# Tuning an antibody Fv against a DUF4440 protein

Target, a DUF4440 domain-containing protein from the Terrabacteria group (possibly a single domain): MTDTIQSFFAEWPRAEQAGDVARLDRLLTDDFVGTGPLGFTLPRPAWLARFGQGLRYDGFSVEDLQPHEHGDSAVVLGRHRQTGSFGGAPIPQVLQATHVLTRDGAGWRLAAVHMSFVAGTPGAPPLPAGARGRGPADDA

Starting Fv: VH: EVKLLESGGGLVQPGGSLKLSCAASGFKLETYFMNWVRQAPGKGLEWIGEIKAFEDTINYTPSLKDKFIISRDNAKNTLYLQMIKVRSEDTALYYCVRTTILFKTLDSWGQGTLVTVSA VL: QAVVTQESALTTSPGETVTLTCRSSTGAVTYGRYPNWVQEKPDHLFTGLIGGMGIRIPGVPARFSGSLIGDKAALTITGAQTEDEAIYFCALRYDGIWVFGGGTKLTVL

A model of the two together, with the target as the first chain:
């Protein structure tokens, strides 16, 4: 049971790190969608299938939570710190994320997550075309 | 071991139709994006289309949309390509290709099946 | 529709480092185009080498690496070997559609 946003963020990162699909299945809404740091969106069953396709975490935590509650919904900012691999290749170690949670009588569940790279952190790609004087870095 | 085995190629007359199969083993086909790609004699690669993992959404190269129908049968772990009103330029090797859901990697290729369109 | 452009041919020697490039007609190639690299050897044997984010596919020799250089995707072979003589295709993804480049014939002399 995830009666509070804090209790959700105590349980969900542990399930993510363990690749515990059964537990994640209870923590996600039926219509969950996940968006990765390259902007691809995966529906719920594809998101859950990540672990069967070679995603392995050695560590996963969410830091610097900033919850914004709106009744039975919440937008929660947080920073993902993760170690591990995908198919033997390194994964990004730091992602900034927005989590959309919904609550019903059974508690808070994750309806969406949207991730972004943090420039200059391990595993983040170089800024595109920055040598030509144009790019996303100029928007910070 | 992941394997993709295409079949159903052969000689077909212009205006005919043909249905190609790709038998997948070592993984559940429905959990990956699956693609058809072709190579005409002496030519490069042309992507035909994909069916998404866990979804019935199919994307095609726009110019090929009315020429092909991609489908899958999850119970048989088989991907299909229905070819419609074939023409001589459809002569090619046809490949089944798997794409991972994370990082979009075209990681497994079949050996291909030859379709020859001949009058 | 977008056009993906590669060098038509390159020549290198065993032990040399060679870089193949992949250009998009729509602008700078980012990892959001999921650059992929595929090797073709005789007789029409296709093997994936590099996937999105420059991920080397398991079993591919470590001398193959994928990156972004300037506004293009790049495949670098560090210490080319005679068996690397092949045709190399890149693929870029545009809103759910893959587009292959024309392929680069690499000769190793």
């Amino acid at each position: 049971m995830t009666d509070t946003i804090q209790s959700f963020f105590a349980e969900w990162p542990r399930a993510e790190q363990a690749g515990d699909v059964a537990r994640l299945d209870r923590l996600l809404t039926d219509d969950f969608v996940g968006t990765g740091p390259l902007g691809f969106t995966l529906p719920r069953p594809a998101w859950l299938a990540r672990f069967g396709q070679g995603l392995r975490y050695d560590g996963f935590s969410v830091e610097d939570l900033q919850p914004h509650e709106h009744g039975d919904s919440a937008v929660v900012l947080g920073r993902h710190r993760q170690t591990g691999s995908f198919g033997g290749a390194p994964i990004p170690q730091v992602l900034q994320a927005t989590h959309v949670l919904t609550r019903d009588g059974a508690g808070w569940r994750l309806a969406a997550v949207h991730m972004s790279f943090v420039a200059g952190t391990p595993g983040a790609p170089p800024l595109p075309a920055g040598a030509r004087g144009r790019g996303p870095a100029d928007d910070a | 071991e992941v394997k993709l085995l295409e079949s159903g190629g052969g000689l077909v007359q212009p205006g005919g139709s043909l249905k190609l199969s790709c038998a997948a083993s070592g993984f559940k086909l429905e959990t990956y994006f699956m693609n058809w790609v072709r190579q005409a004699p002496g030519k490069g690669l042309e992507w035909i289309g994909e069916i998404k993992a866990f979804e019935d959404t199919i994307n095609y190269t726009p110019s090929l949309k009315d020429k092909f129908i991609i489908s899958r049968d999850n119970a048989k772990n088989t991907l299909y390509l229905q070819m419609i009103k074939v023409r001589s330029e459809d002569t090619a090797l046809y490949y089944c290709v798997r794409t991972t859901i994370l990082f979009k990697t075209l990681d497994s290729w079949g050996q291909g099946t030859l379709v020859t369109v001949s009058a | 529709q977008a056009v993906v452009t590669q060098e038509s041919a390159l020549t290198t020697s065993p032990g040399e480092t060679v870089t193949l490039t992949c250009r998009s007609s729509t602008g700078a190639v980012t990892y959001g185009r999921y650059p992929n690299w595929v090797q073709e050897k005789p007789d029409h044997l296709f093997t994936g080498l590099i996937g999105g984010m420059g991920i080397r596919i398991p079993g591919v020799p470590a001398r193959f690496s994928g990156s972004l250089i300037g506004d293009k995707a790049a495949l670098t072979i560090t210490g080319a070997q005679t068996e690397d003589e092949a045709i190399y295709f890149c693929a870029l993804r545009y809103d759910g559609i893959w587009v292959f480049g024309g392929g680069t014939k690499l000769t190793v002399l």

The site combined a helical stretch (P45, A46, A49, R50, Q53) with a largely hydrophobic patch of strands and loops (L38, F40, L55, F86, F117). Heavy-chain loops met the helix and the patch, while light-chain loops lay along the side around L38. Numbering is sequential along each chain, and residues without a heavy-chain or light-chain label belong to the target.

All structures and binding effects here were computed, not measured. The baseline means the best design so far.

## The hydrophobic patch and its borders

Round 1 tried heavy-chain Y32K/L102K. The CDR-H1 tyrosine had rested against Q53, and the CDR-H3 leucine against F40, L55 and F86. Grafting the pair onto the baseline greatly loosened its predicted grip, and no reliable pose emerged. A charged lysine among three nonpolar side chains was a plausible cost, though either substitution could have been responsible.

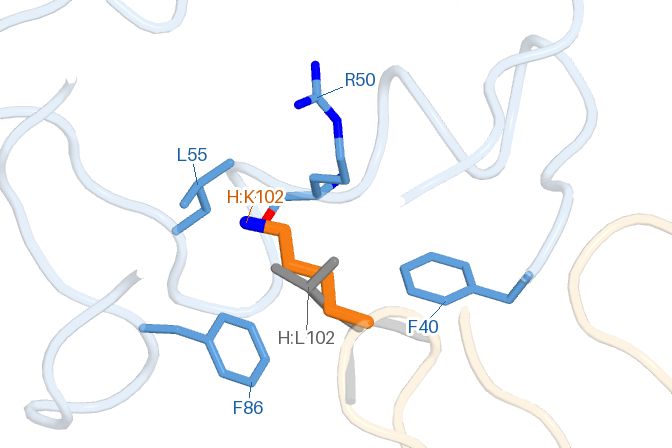
Heavy-chain L102K overlaid on the earlier pose near F40, R50, L55 and F86, with the old side chain gray, the new one orange and target residues blue. In every panel, a dashed line is a polar contact in that particular model; the text follows the consensus of the predictions, so the two can differ.

Round 2 combined heavy-chain Y32Q with light-chain Y34W, replacing tyrosines that touched Q53 and the L38/F40 pair, respectively. The predicted verdict was a badly impaired binder, with no dependable placement. Glutamine offered no ring to lay against Q53, and tryptophan may have been too bulky.

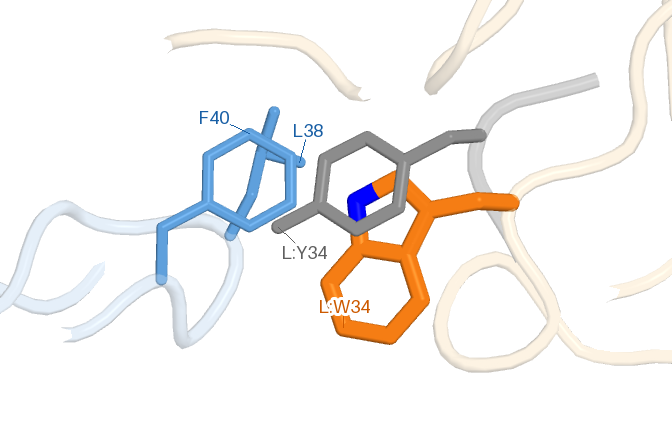
Light-chain Y34W beside L38 and F40.

Round 3 paired heavy-chain E55D, at a contact with P43, with light-chain Y34F, beside L38 and F40. The pair appeared unfavorable to predicted binding, and its pose was uncertain. Both substitutions were conservative, so the glutamate's reach or the tyrosine's hydroxyl may have mattered.

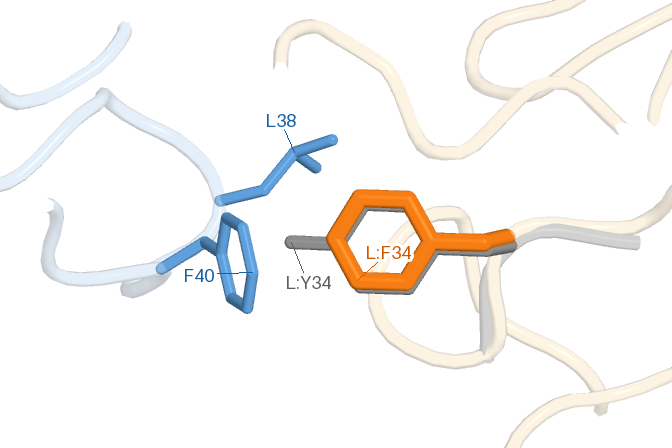
Light-chain Y34F beside L38 and F40.

Round 4 made heavy-chain L102F/F103M, changing two neighbors that both leaned on F86. Binding was called much weaker in the model, which could not settle on a pose. Both side chains remained hydrophobic, suggesting that the patch also demanded a particular shape.

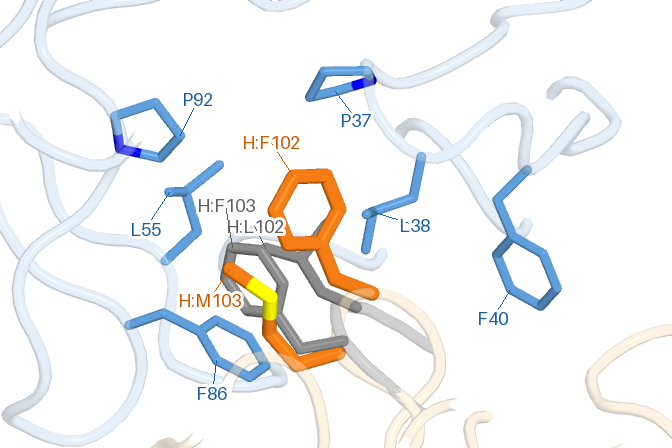
Heavy-chain L102F/F103M with L38, F40, L55 and F86.

## The helix and the flanking loops

Round 5 tested heavy-chain F54I/F103Q. The first ring, in CDR-H2, had covered P45, A46 and A49, and the second had met F86. Given this pair, the model expected sharply diminished binding and gave no trustworthy pose. Small helix side chains offer a shallow surface that probably suited a flat ring, while glutamine was a polar replacement beside F86.

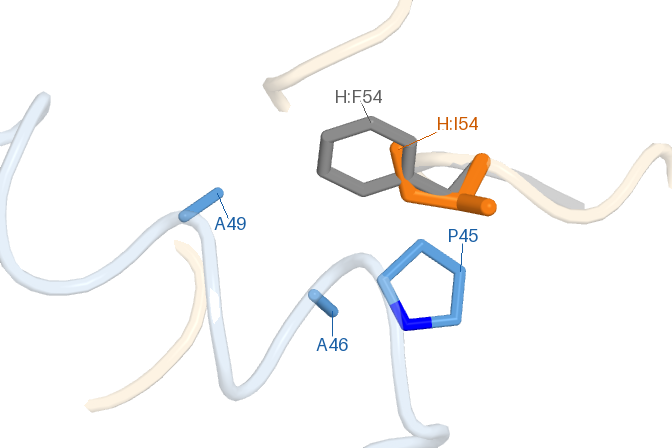
Heavy-chain F54I overlaid on the earlier pose at P45, A46 and A49.

Round 6 joined heavy-chain T100Y to light-chain Y34D. The threonine had only grazed Q53 and F86, whereas the tyrosine lay against L38 and F40. The predicted grip loosened greatly, leaving the pose unresolved. Crowding by the new ring, or a carboxylate facing nonpolar residues, could have explained it.

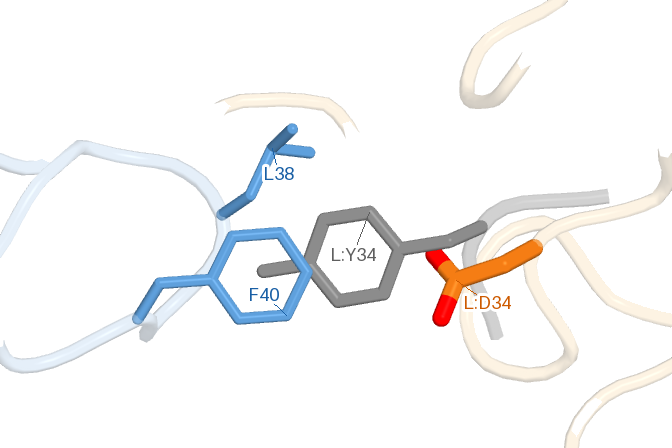
Light-chain Y34D beside L38 and F40.

Round 7 carried heavy-chain F54H, at P45, A46 and A49, and light-chain A28G, at a position without steady contact. This variant was predicted to be a far poorer binder and could not be placed reliably. Histidine may have been too polar for the helix face, or glycine may have made CDR-L1 too flexible.

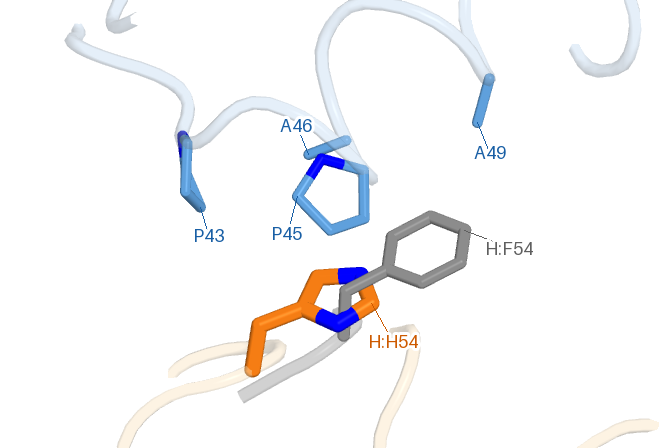
Heavy-chain F54H near P43, P45, A46 and A49.

## CDR-H3 and CDR-H1

Round 8 introduced heavy-chain T31N/K104V. The threonine's backbone had hydrogen-bonded to Q53, and the lysine had brushed F40 and L42. The pair seemed inconsequential for predicted binding, so the starting design remained the baseline. Asparagine kept the bond, as a backbone interaction allows. The valine and heavy-chain F33 now met F40, and heavy-chain F103 reached I91, but heavy-chain L102 left F40. These shifts may have offset each other.

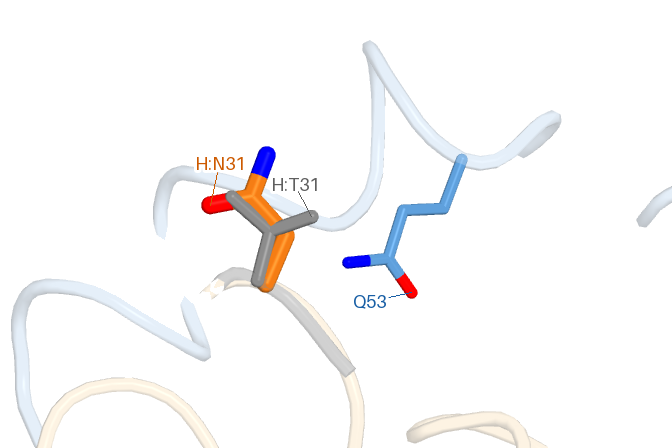
Heavy-chain T31N beside Q53.

Round 9 made heavy-chain I101V/F103Y. The isoleucine had contacted A46, A49, R50 and Q53, with a backbone hydrogen bond to Q53, and the phenylalanine had touched F86. The computed call was improved binding, and the pair entered the baseline. Valine kept the bond and traded A49 for L42. Tyrosine retained F86 and added L38, while heavy-chain T100 settled against F86. A smaller branched residue and a preserved ring may together have seated the loop better.

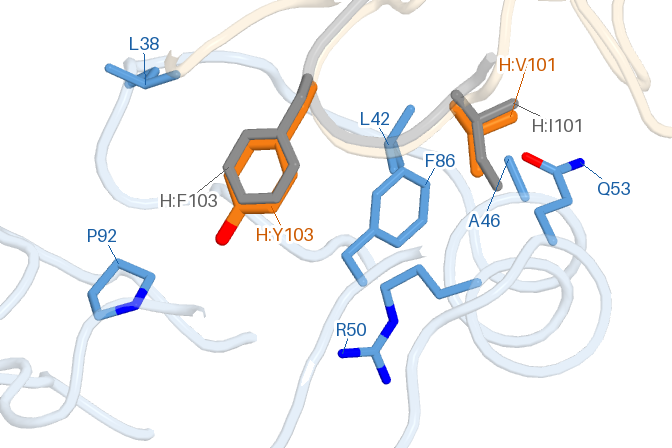
Heavy-chain I101V/F103Y among L38, L42, A46, R50, Q53 and F86.

Round 10 tried heavy-chain L29V/K104H, at a leucine with no steady contact and the lysine that skimmed F40 and L42. The model expected improved binding, and both were carried forward. The valine made no steady contact either, while the histidine and heavy-chain F33 engaged F40. Heavy-chain L102 and light-chain Y34 lost F40, and heavy-chain Y103 lost L38. A mostly neutral ring may have suited F40 better than lysine. However, round 8 had produced similar F40 contacts without a gain, so ring shape or the accompanying substitution may have contributed.

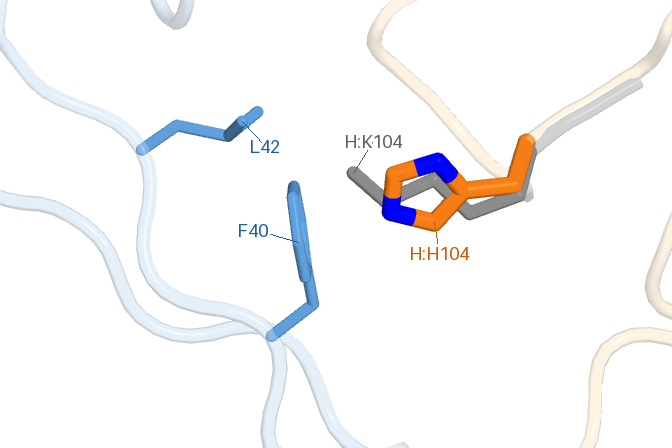
Heavy-chain K104H beside F40 and L42.

## The aromatic rim

Round 11 combined heavy-chain F54I, on the helix, with light-chain Y31L, whose tyrosine by then touched L38 and P125. The pair greatly weakened the baseline's predicted grip, and no credible pose remained. Both substitutions removed a ring that had lain against a proline, a pairing that aliphatic side chains may have imitated poorly.

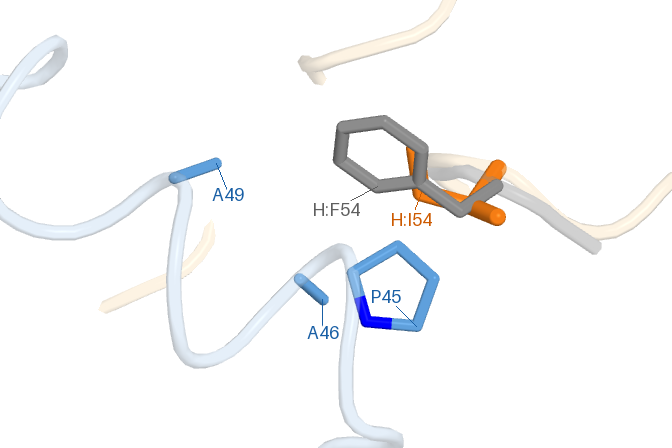
Heavy-chain F54I at P45, A46 and A49.

Round 12 tested heavy-chain F33I/F54I, replacing the rings on F40 and on P45, A46 and A49. The computed verdict was a severely impaired binder with an uncertain pose. Every replacement of heavy-chain F54 had fared badly, suggesting a need for its broad nonpolar face, although none was tested alone.

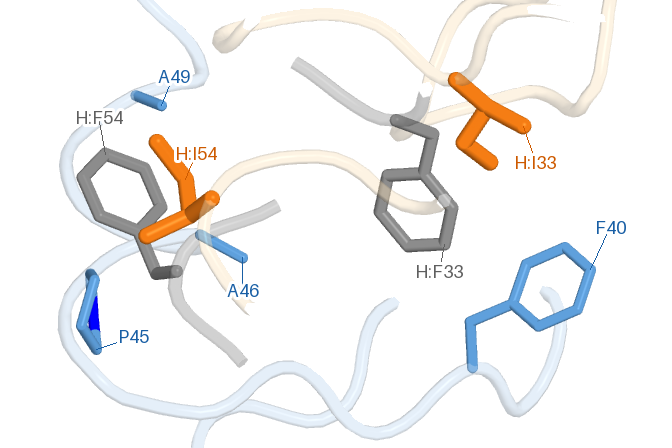
Heavy-chain F33I/F54I with F40, P45, A46 and A49.

## The base of CDR-H3 and the surrounding contacts

Round 13 made heavy-chain T105V/L106A. The threonine had lain at the fringe of F86, and the leucine had no steady contact. The pair appeared favorable to predicted binding and joined the baseline. Contacts were essentially unchanged and did not explain the gain. An effect on the loop's shape or support was possible.

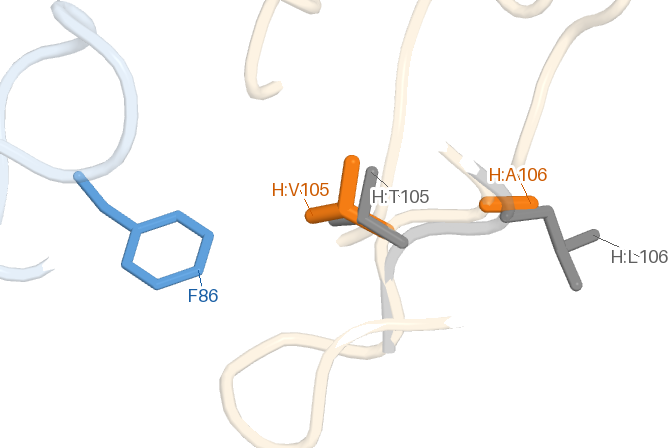
Heavy-chain T105V/L106A near F86.

Round 14 paired the reversal heavy-chain V105T, still at the edge of F86, with light-chain Y34F, whose tyrosine touched L38. Binding was predicted to weaken. Threonine still only grazed F86, and phenylalanine kept L38 and added F40, so an extra contact did not ensure a gain. The loss of the tyrosine hydroxyl, shared with round 3, or of the valine could have been the cause.

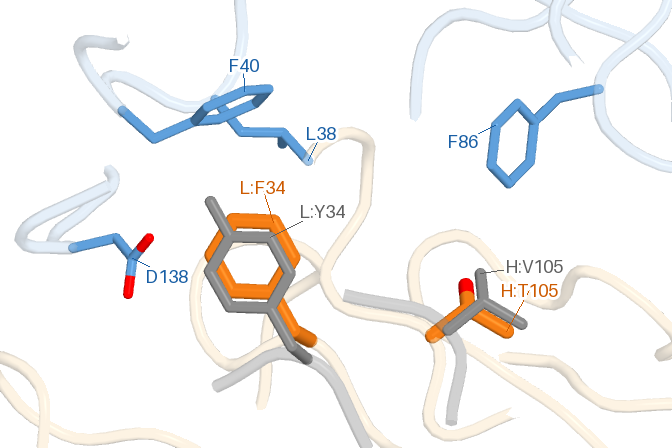
Light-chain Y34F and heavy-chain V105T with L38, F40 and F86.

Round 15 combined heavy-chain Y32L, against Q53, with light-chain G32N, where glycine had just brushed L38. The model expected far weaker binding and found no convincing pose. As with lysine and glutamine earlier, leucine removed the ring beside Q53. Asparagine might also have strained a turn suited to glycine.

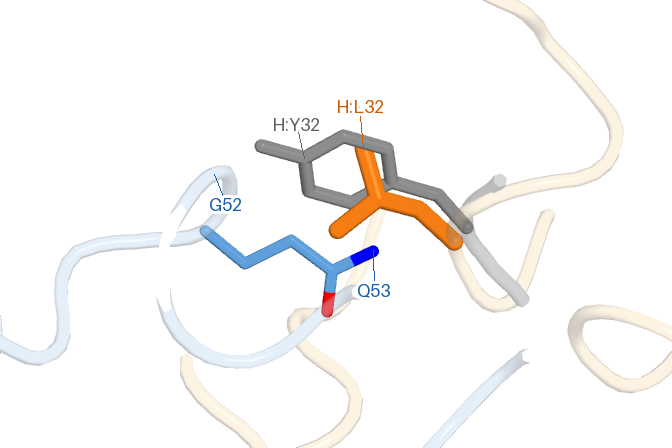
Heavy-chain Y32L beside G52 and Q53.

Round 16 tried heavy-chain V101N/L102F. Valine had touched L42, A46, R50 and Q53, and leucine R50, L55 and F86. The predicted grip loosened greatly. Asparagine kept the backbone bond and added another hydrogen bond to Q53, but lost A46 and R50. Phenylalanine traded L55 for F40. Heavy-chain Y103 regained L38 and light-chain Y34 regained F40, while heavy-chain F33 and H104 left F40 and light-chain P58 left G87. The new bond apparently could not make up for the disturbed packing.

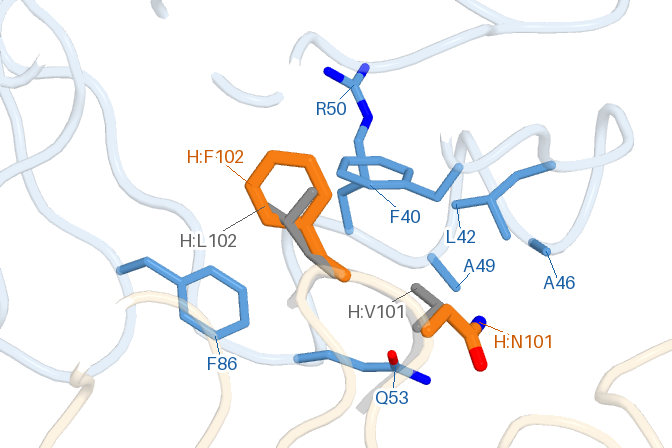
Heavy-chain V101N/L102F among F40, L42, A46, R50, Q53 and F86.

## What the target wants

The best design came from round 13 and carried heavy-chain L29V/I101V/F103Y/K104H/T105V/L106A. It was predicted to bind far better than the start, with a confidently modelled interface.

Final Fv: VH: EVKLLESGGGLVQPGGSLKLSCAASGFKVETYFMNWVRQAPGKGLEWIGEIKAFEDTINYTPSLKDKFIISRDNAKNTLYLQMIKVRSEDTALYYCVRTTVLYHVADSWGQGTLVTVSA VL: QAVVTQESALTTSPGETVTLTCRSSTGAVTYGRYPNWVQEKPDHLFTGLIGGMGIRIPGVPARFSGSLIGDKAALTITGAQTEDEAIYFCALRYDGIWVFGGGTKLTVL

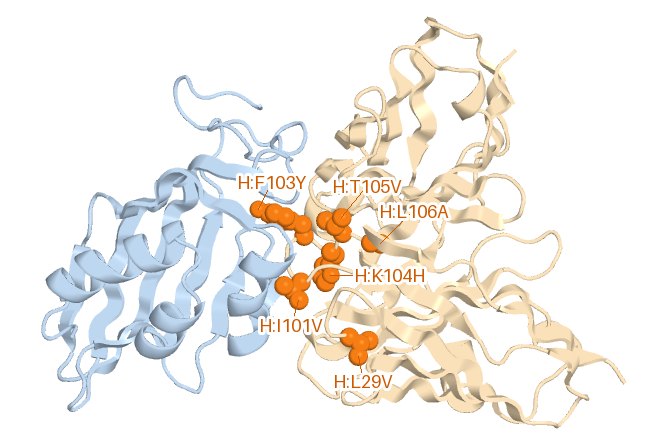
The final complex, with the target pale blue, the binder pale orange and side chains that differ from the start as orange spheres.

The predictions favored a closely fitted, mostly nonpolar CDR-H3. On the heavy chain, that meant a small branched residue at 101 against the helix, leucine at 102 against L55 and F86, an aromatic ring at 103 on F86, and histidine at 104 beside F40. Backbone hydrogen bonds from heavy-chain 31 and 101 anchored Q53. Heavy-chain V29, V105 and A106 came with predicted gains despite little or no contact.

Around that core, the predictions favored keeping the rings: heavy-chain Y32 on Q53, F33 on F40 and F54 on the helix, with light-chain Y31 and Y34 around L38. They disfavored removing those rings, putting charge into the hydrophobic patch, enlarging heavy-chain L102, or trading packing for a hydrogen bond. Because substitutions always came in pairs, each single-position preference remains an inference.